# A Nanobody Against Acylphosphatase, One Mutation at a Time

The starting design is a 126-residue nanobody (VHH) set against a helix and neighbouring loops of acylphosphatase from Synechococcales.

Target: MAKRLERDGQPNRSLRIPAERWRFRIRGLVQGVGYRAGCCRRAQELGLAGWVRNCSDGSVEVQAEGDEQRLTELRVWCEGGPPGARVDSVDGSRVATTGADWFEIRPNHFQGGALTR

Starting design: QVQLVESGGGLVQPGGSLRLSCAASGFTFSRHQMNWVRQPPGKGLEWVSGISMRGKKKTYADSVEGRFTIIRDNDKKMVYLQMTSLKTEDTAVYYCAKDFVILYDEDGTYIEITSEGQGTQVTVSS

In silico complex, binder last:
């Protein structure tokens, strides 16, 4: 199966659209309403990597990494949030990429492997 | 349409080994995290292991860490679970899951499963 072609002895790894990493800070009635679960679900649908967490000031913080089109789609979701949320603002900035390929909720005490009702 | 087909289960003695396979179709496989979950007799689902989109991160439940290895092959759209040092407690139906998320936080515990078909039975018995 010869599906990989060498290009004149120099594989070009820069032909892919570069990943970007965006940080959002979401304020409003956004904790205790399923926001992090919804965000994680949407980010995984989009194939984005990163994380979402609650902050002590009542806001939610997201960092997501992937192509710009998919990051824009995640931001649109974040501006509406799940049913029951009221999103007052979404402040965004770009940050350095990390090469992550996994999206998760960053829990204060969550451990992998715990399946509970 | 997403399809996940598990295979490779069987009857083994404690201390034995098995390798489970999952063939995936109907979605862009390389853009999704993949997981193994299991359902022991008379119990709910337990998350077993997860693997990131390109395999950079692998995670395991405490009960299987050191004994199970998750592997993916994005060219063949396959996920594997190499199980060794099997115990009777590992007896379960095993499912692979697309984008399965195990969440425990102040919003509650969430399990989202996209397993299809019947899973594959692993029975560990002396």
């Amino acid at each position: 199966m010869a599906k990989r072609l060498e290009r004149d002895g120099q594989p070009n790894r820069s032909l892919r659209i570069p990943a970007e990493r965006w940080r959002f800070r979401i304020r409003g009635l956004v904790q205790g309403v399923g926001y992090r679960a919804g965000c994680c679900r949407r980010a995984q649908e989009l194939g984005l990597a990163g994380w979402v967490r609650n902050c002590s000031d009542g806001s939610v913080e997201v960092q997501a990494e992937g192509d710009e089109q998919r990051l824009t789609e995640l931001r649109v979701w974040c501006e509406g949030g799940p049913p029951g949320a009221r999103v007052d603002s979404v402040d965004g900035s770009r940050v350095a990429t990390t090469g992550a390929d996994w999206f998760e909720i960053r829990p204060n005490h969550f451990q992998g492997g715990a399946l509970t009702r | 349409q997403v399809q996940l087909v598990e295979s490779g289960g069987g009857l083994v003695q404690p201390g034995g080994s098995l390798r489970l396979s999952c063939a995936a179709s109907g979605f862009t496989f390389s853009r999704h995290q993949m997981n193994w979950v299991r359902q022991p007799p008379g119990k709910g689902l337990e998350w077993v292991s997860g693997i990131s989109m390109r395999g950079k991160k692998k995670t395991y439940a405490d009960s299987v860490e050191g004994r199970f290895t998750i592997i993916r092959d994005n060219d063949k759209k396959m996920v594997y679970l190499q199980m060794t040092s099997l115990k009777t407690e590992d007896t379960a139906v095993y499912y692979c899951a697309k984008d399965f998320v195990i969440l425990y936080d102040e919003d509650g515990t969430y399990i989202e499963i996209t397993s299809e078909g019947q899973g594959t039975q692993v029975t560990v018995s002396s």

Numbering runs sequentially along each chain, without an antibody scheme. Binder residues 52 to 57 gather around target Asp101 and Trp102, while binder residues 31 to 33 lie by target Gln44, Glu45 and Arg70. The binder's long third loop follows the target from Arg36 to Gln44.

However plausible they look, all structures and binding effects here are computed, with none measured. Each design is compared with the template, meaning the best design so far.

## Ser52 to Tyr

Q: Binder Ser52 hydrogen-bonds to target Asp101 and rests against it and Trp102. Following mutation to Tyr, how does binding compare with the template's?

A: It is predicted to be far worse. No reliable placement of the binder emerges, probably because the ring cannot fit where serine sits.

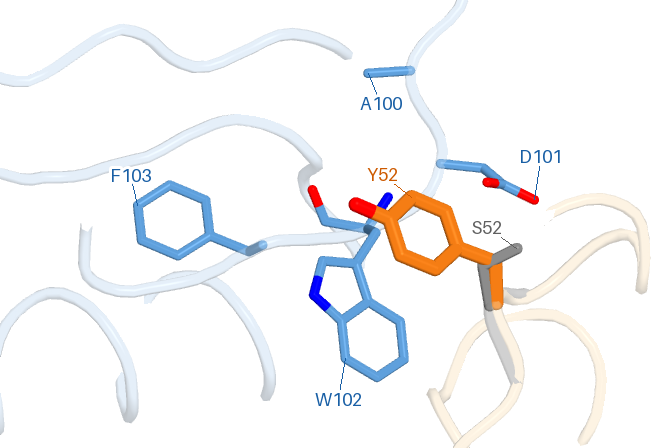
Ser52 to Tyr, laid onto the template's pose, with the old side chain gray, the new one orange and target Ala100 to Phe103 blue. Each close-up shows one of several predicted models, with close polar atoms joined by dashes; a bond that most other predictions lack is treated as absent in the text.

## Ile102 to Trp

Q: Binder Ile102 has no lasting contact with the target. Is a mutation to Trp worth it?

A: Not for binding, where little change is expected. Tryptophan finds no steady partner either, which suggests that this side chain lies outside the working interface.

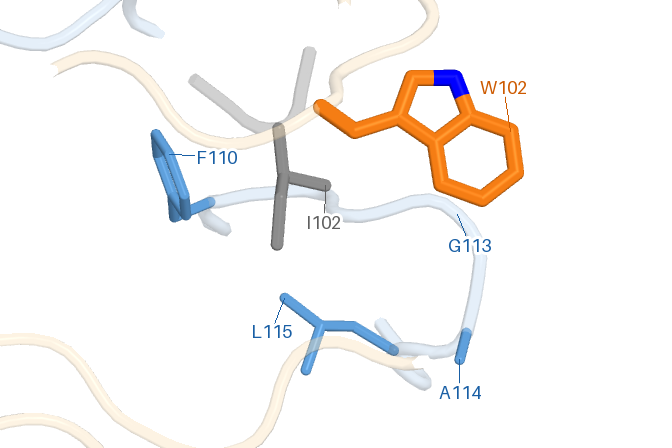
Ile102 to Trp, with target Phe110, Gly113, Ala114 and Leu115.

## Gln33 to Phe

Q: Binder Gln33 lies against target Gln44 and Trp102 and hydrogen-bonds to the backbone of target Phe103. What does Phe here do to binding?

A: It greatly weakens predicted binding, and the binder's position becomes uncertain. Phenylalanine is bulkier and its ring cannot make that hydrogen bond; either could be responsible.

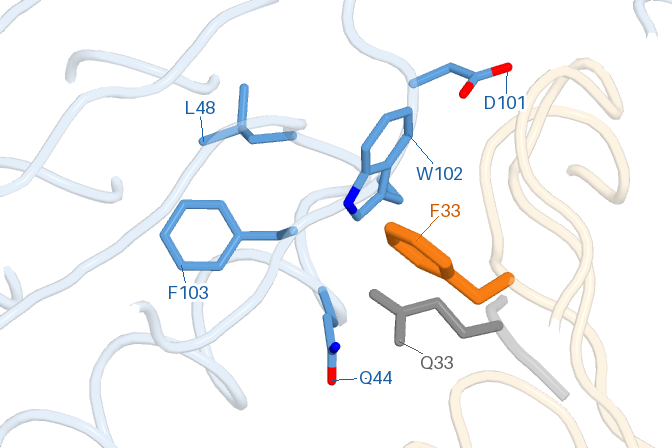
Gln33 to Phe, with target Gln44, Trp102 and Phe103.

## Ser52 to Asn

Q: Binder Ser52, beside target Asp101 and Trp102, becomes Asn. Does this design gain or lose affinity?

A: It loses a great deal of predicted affinity, leaving no trustworthy pose to inspect. Asparagine can still form hydrogen bonds, so its extra size is the likelier problem.

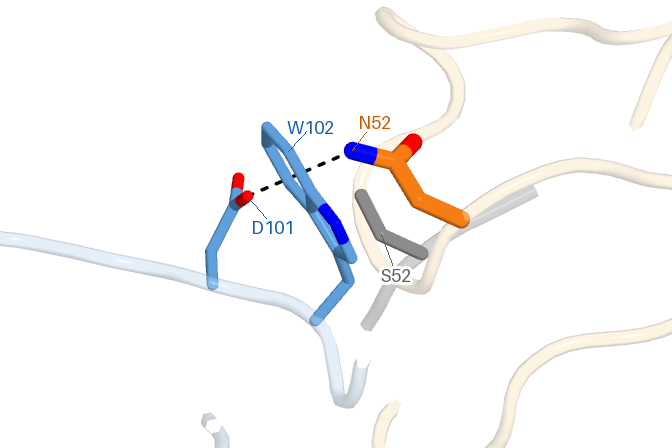
Ser52 to Asn, with target Asp101 and Trp102.

## Asp107 to Ser

Q: Binder Asp107 forms a salt bridge with target Arg36 and a hydrogen bond to the backbone of target Gly32. Would Ser here improve on the template?

A: No, it is predicted to be a lateral change. The binder shifts, and serine holds no steady contact. The aspartate's bonds appear dispensable, perhaps because water satisfies those groups about as well.

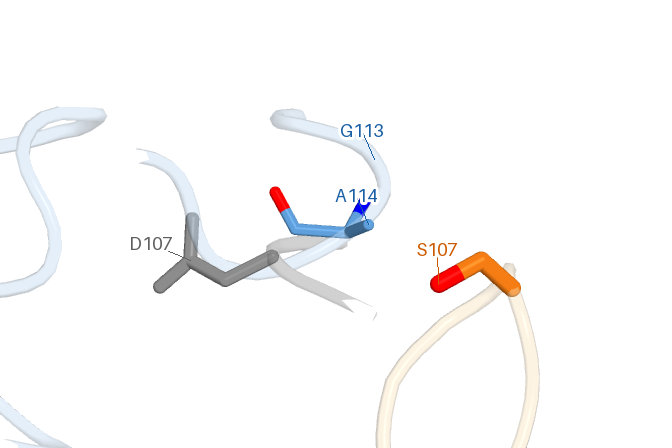
Asp107 to Ser, with the template laid onto the new pose near target Gly113 and Ala114.

## Ser52 to Lys

Q: Binder Ser52, which touches target Trp102 and the acidic Asp101, becomes a positively charged Lys. Better, worse or a tie?

A: Far worse, by prediction, with no dependable binding position. Lysine could pair with aspartate in principle, but there seems to be no room for its long chain.

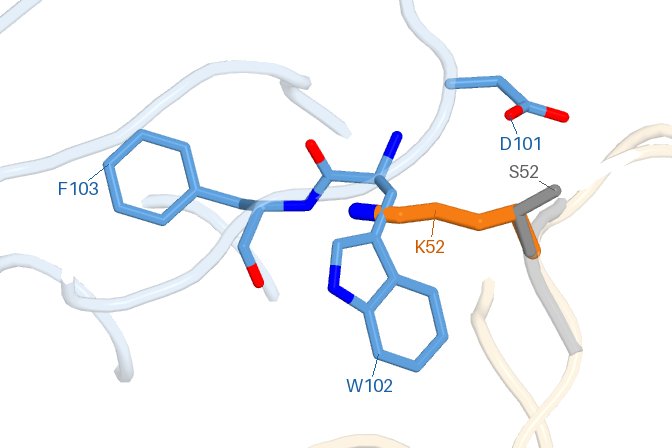
Ser52 to Lys, laid onto the template's pose beside target Asp101 and Trp102.

## Gln33 to Trp

Q: Binder Gln33 contacts target Gln44, Trp102 and the Phe103 backbone. Following mutation to Trp, how does the binder compare with the template?

A: It is predicted to bind far worse, and it cannot be placed with confidence. As with phenylalanine, a rigid ring probably fits poorly in a site that suits a slender, polar amide.

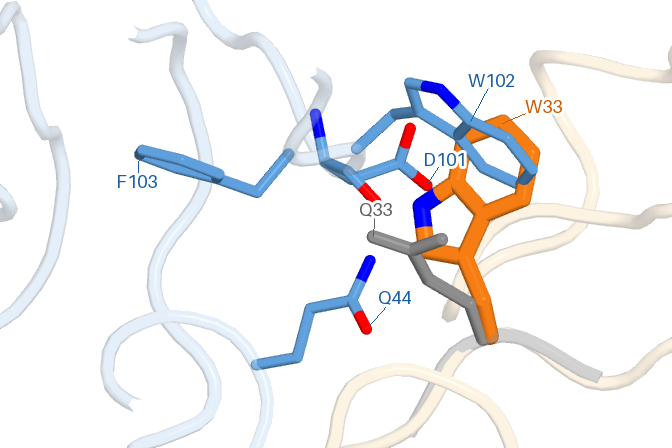
Gln33 to Trp, laid onto the template's pose among target Gln44, Asp101, Trp102 and Phe103.

## Ser52 to Ile

Q: Binder Ser52 offers its hydroxyl to target Asp101 and leans on target Trp102. Is a mutation to Ile worth making?

A: Probably not; binding is predicted to fall steeply. The pose is again unresolved. Aromatic, polar, charged and aliphatic replacements have all fared badly, which points to what they share: each is larger than serine.

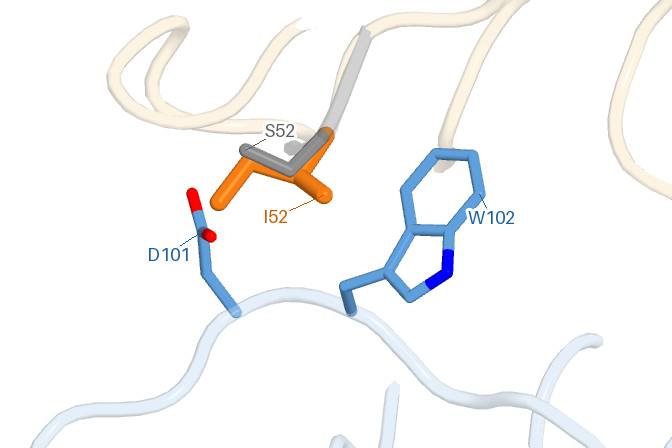
Ser52 to Ile, laid onto the template's pose beside target Asp101 and Trp102.

## His32 to Tyr

Q: Binder His32 rests against target Glu45. What does mutation to Tyr do to binding?

A: It weakens modelled binding. Tyrosine only grazes target Gln44, and the pose shifts. Binder Asp99 loses its contact with target Gln44, and binder Glu112 its salt bridge with target Arg41, so the larger ring may be nudging the binder off the helix.

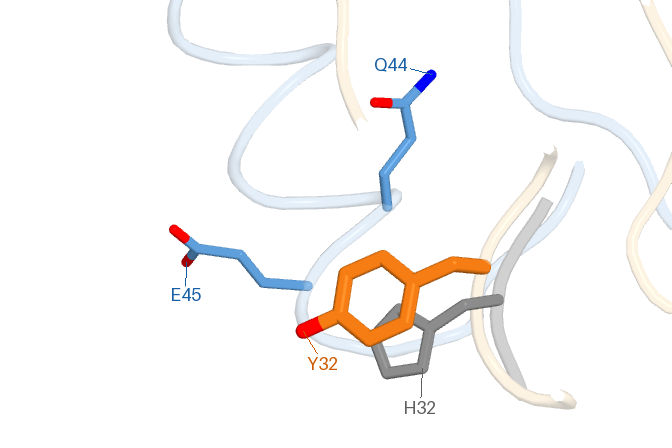
His32 to Tyr, with target Gln44 and Glu45.

## Glu106 to Arg

Q: Binder Glu106 makes a salt bridge with target Arg36 and a hydrogen bond to target Asn54. With Arg in its place, is affinity gained or lost?

A: A large loss is predicted. The new arginine has no stable contact, and binder Gln33 no longer rests against target Gln44. Reversing the charge probably turns attraction to target Arg36 into repulsion.

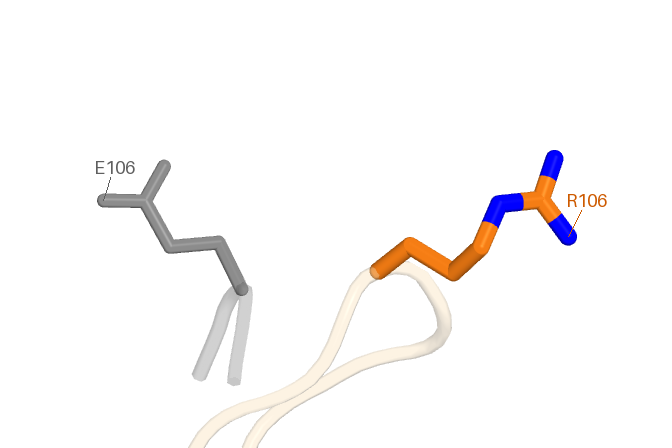
Glu106 to Arg, with the template laid onto the new pose and no target residue near enough to draw.

## Thr109 to Gln

Q: Binder Thr109 makes no consistent target contact. Would swapping the template for a design with Gln here be an improvement?

A: No, the prediction is a sideways move. Glutamine brushes target Leu115 and Arg117, at the end of the chain, apparently too lightly to matter. The starting design is still the template.

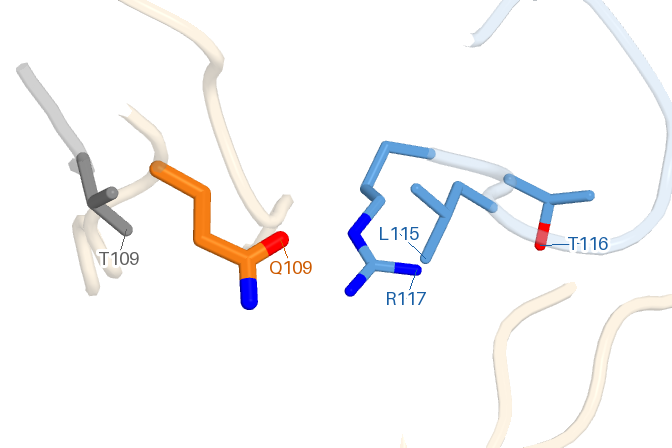
Thr109 to Gln, with target Leu115, Thr116 and Arg117.

## Arg31 to Asp

Q: Binder Arg31 sits near target Arg70, which has the same charge. Is the design with Asp here better, worse or tied?

A: Better in predicted binding, and it becomes the template. Asp31 forms a salt bridge with target Arg70. Elsewhere, binder Met53 gains contact with target Ala49, and binder Arg54 hydrogen-bonds to the backbone of target Ala100. Relief of the repulsion between the arginines is a likely reason for the gain.

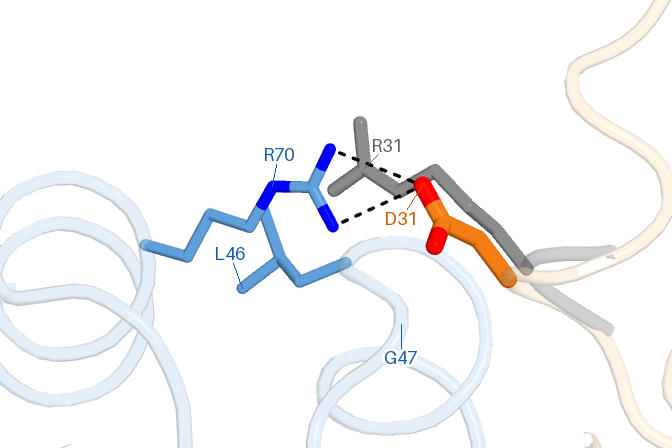
Arg31 to Asp, with target Leu46, Gly47 and Arg70.

## Phe100 to Val

Q: Binder Phe100 makes only glancing contact with target Gln44. Following mutation to Val, how does the design compare with the new template?

A: It is predicted to bind better, so Val100 is carried forward with Asp31. The pose shifts, and the Val100 backbone hydrogen-bonds to target Gln44. Binder Val101 gains contact with target Ala37 and Arg41, and binder Leu103 with target Arg36.

In exchange, binder Arg54 loses its hydrogen bond to target Ala100, and binder Gly55 and Lys56 lose their backbone bonds to target Asp101. Removing a bulky, little-used ring may let the loop settle against the helix.

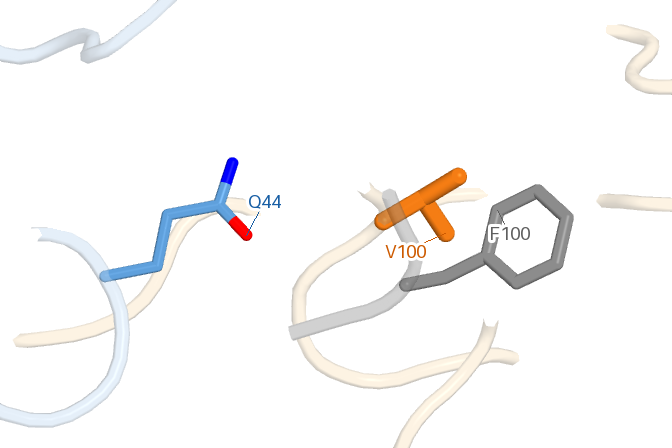
Phe100 to Val, with target Gln44.

## Ser52 to Gly

Q: Binder Ser52 still hydrogen-bonds to target Asp101 and sits against it and Trp102. Is a mutation to Gly worthwhile?

A: Probably, yes. A gain in binding is predicted, and Gly52 joins the template. Glycine itself hardly touches either residue, but the backbones of binder Met53 and Gly55 gain hydrogen bonds to target Asp101, and binder Arg54 recovers its bond to target Ala100.

Binder Lys57 loses a salt bridge with target Glu104, and binder Leu103 its contact with target Arg36. Space seems to matter more here than the hydroxyl: without a side chain, the loop can probably close more snugly around target Asp101.

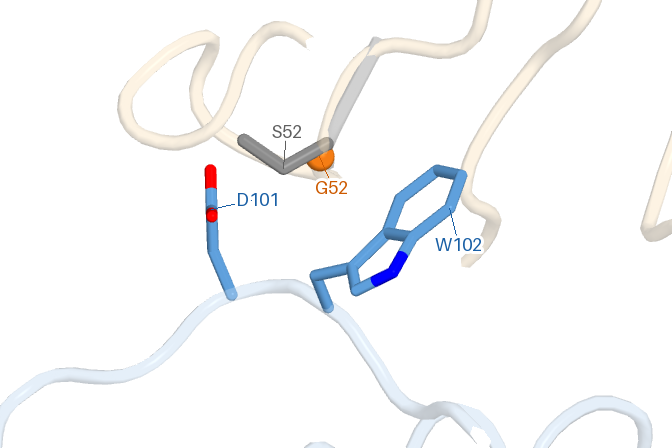
Ser52 to Gly, with target Asp101 and Trp102.

## Asp31 to Asn

Q: Binder Asp31 forms a salt bridge with target Arg70. What does mutation to Asn do to binding?

A: Nothing notable; predicted binding holds steady, and the template keeps Asp31. Asparagine gives up the bridge and only skims target Gln44 and Gly47. This suggests that the earlier gain owes more to removing arginine than to adding a negative charge.

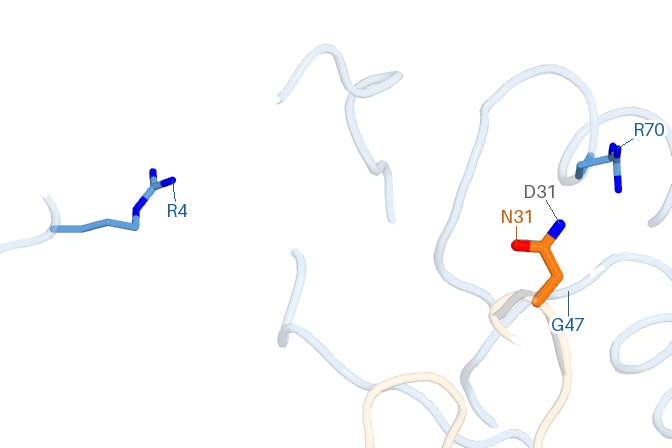
Asp31 to Asn, with target Arg4, Gly47 and Arg70.

## Leu103 to Gln

Q: Binder Leu103 lies against target Ile105. Does the design with Gln here gain or lose affinity?

A: Neither; computed affinity is about the same, and Leu103 stays. Glutamine also rests against target Ile105, so this contact seems to tolerate a polar side chain of similar size.

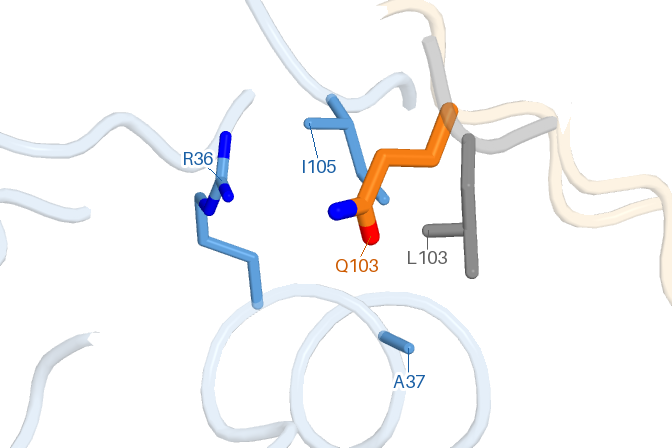
Leu103 to Gln, with target Arg36, Ala37 and Ile105.

## Gly50 to Trp

Q: Binder Gly50 only just reaches target Trp102. Would a design with Trp here improve on the template?

A: No, it is a large predicted setback, and Gly50 stays. The new ring lies against target Trp102 and Glu104, contacts that do not explain the loss. Its bulk may strain the surrounding fit.

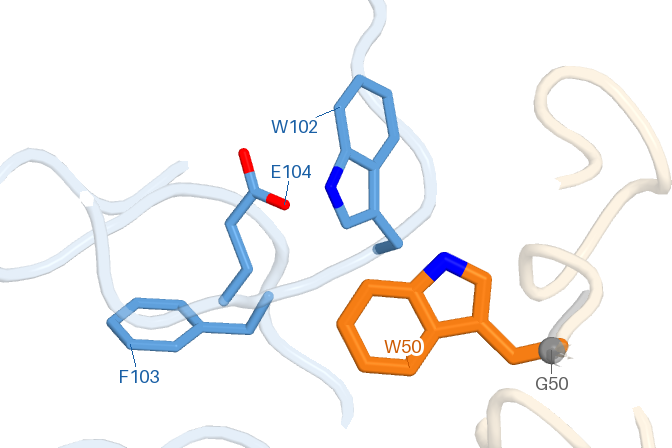
Gly50 to Trp, with target Trp102, Phe103 and Glu104.

## The resulting design

The best design overall carries Arg31 to Asp, Phe100 to Val and Ser52 to Gly. It is predicted to bind far better than the starting design, and its interface is modelled with confidence.

Final design: QVQLVESGGGLVQPGGSLRLSCAASGFTFSDHQMNWVRQPPGKGLEWVSGIGMRGKKKTYADSVEGRFTIIRDNDKKMVYLQMTSLKTEDTAVYYCAKDVVILYDEDGTYIEITSEGQGTQVTVSS

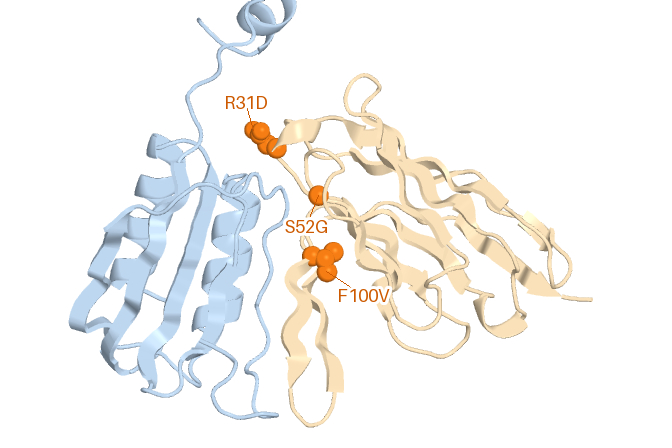
The whole final complex, with the target pale blue, the binder pale orange and the side chains that differ from the start as orange spheres.

## What this target wants

The predictions favor a binder whose residues 53 to 57 wrap target Asp101 in backbone hydrogen bonds, with glycine at binder positions 50 and 52 apparently leaving room. They favor a slender, polar Gln at binder position 33, reaching target Gln44, Trp102 and the Phe103 backbone.

Along the target helix, they prefer His to Tyr at binder position 32 and the compact Val to Phe at 100, while binder Val101 supplies nonpolar contact and binder Glu112 pairs with target Arg41. Facing target Arg70, binder position 31 does about equally well with acidic Asp or neutral Asn. Facing target Arg36, binder position 106 is best left as Glu.

The mutations tried at binder positions 102, 103, 107 and 109 make little predicted difference. What the predictions advise against in the binder is anything larger than serine at 52, aromatic rings at 33, tryptophan at 50, and arginine at 31 or 106, where it would face the target's own positive charges.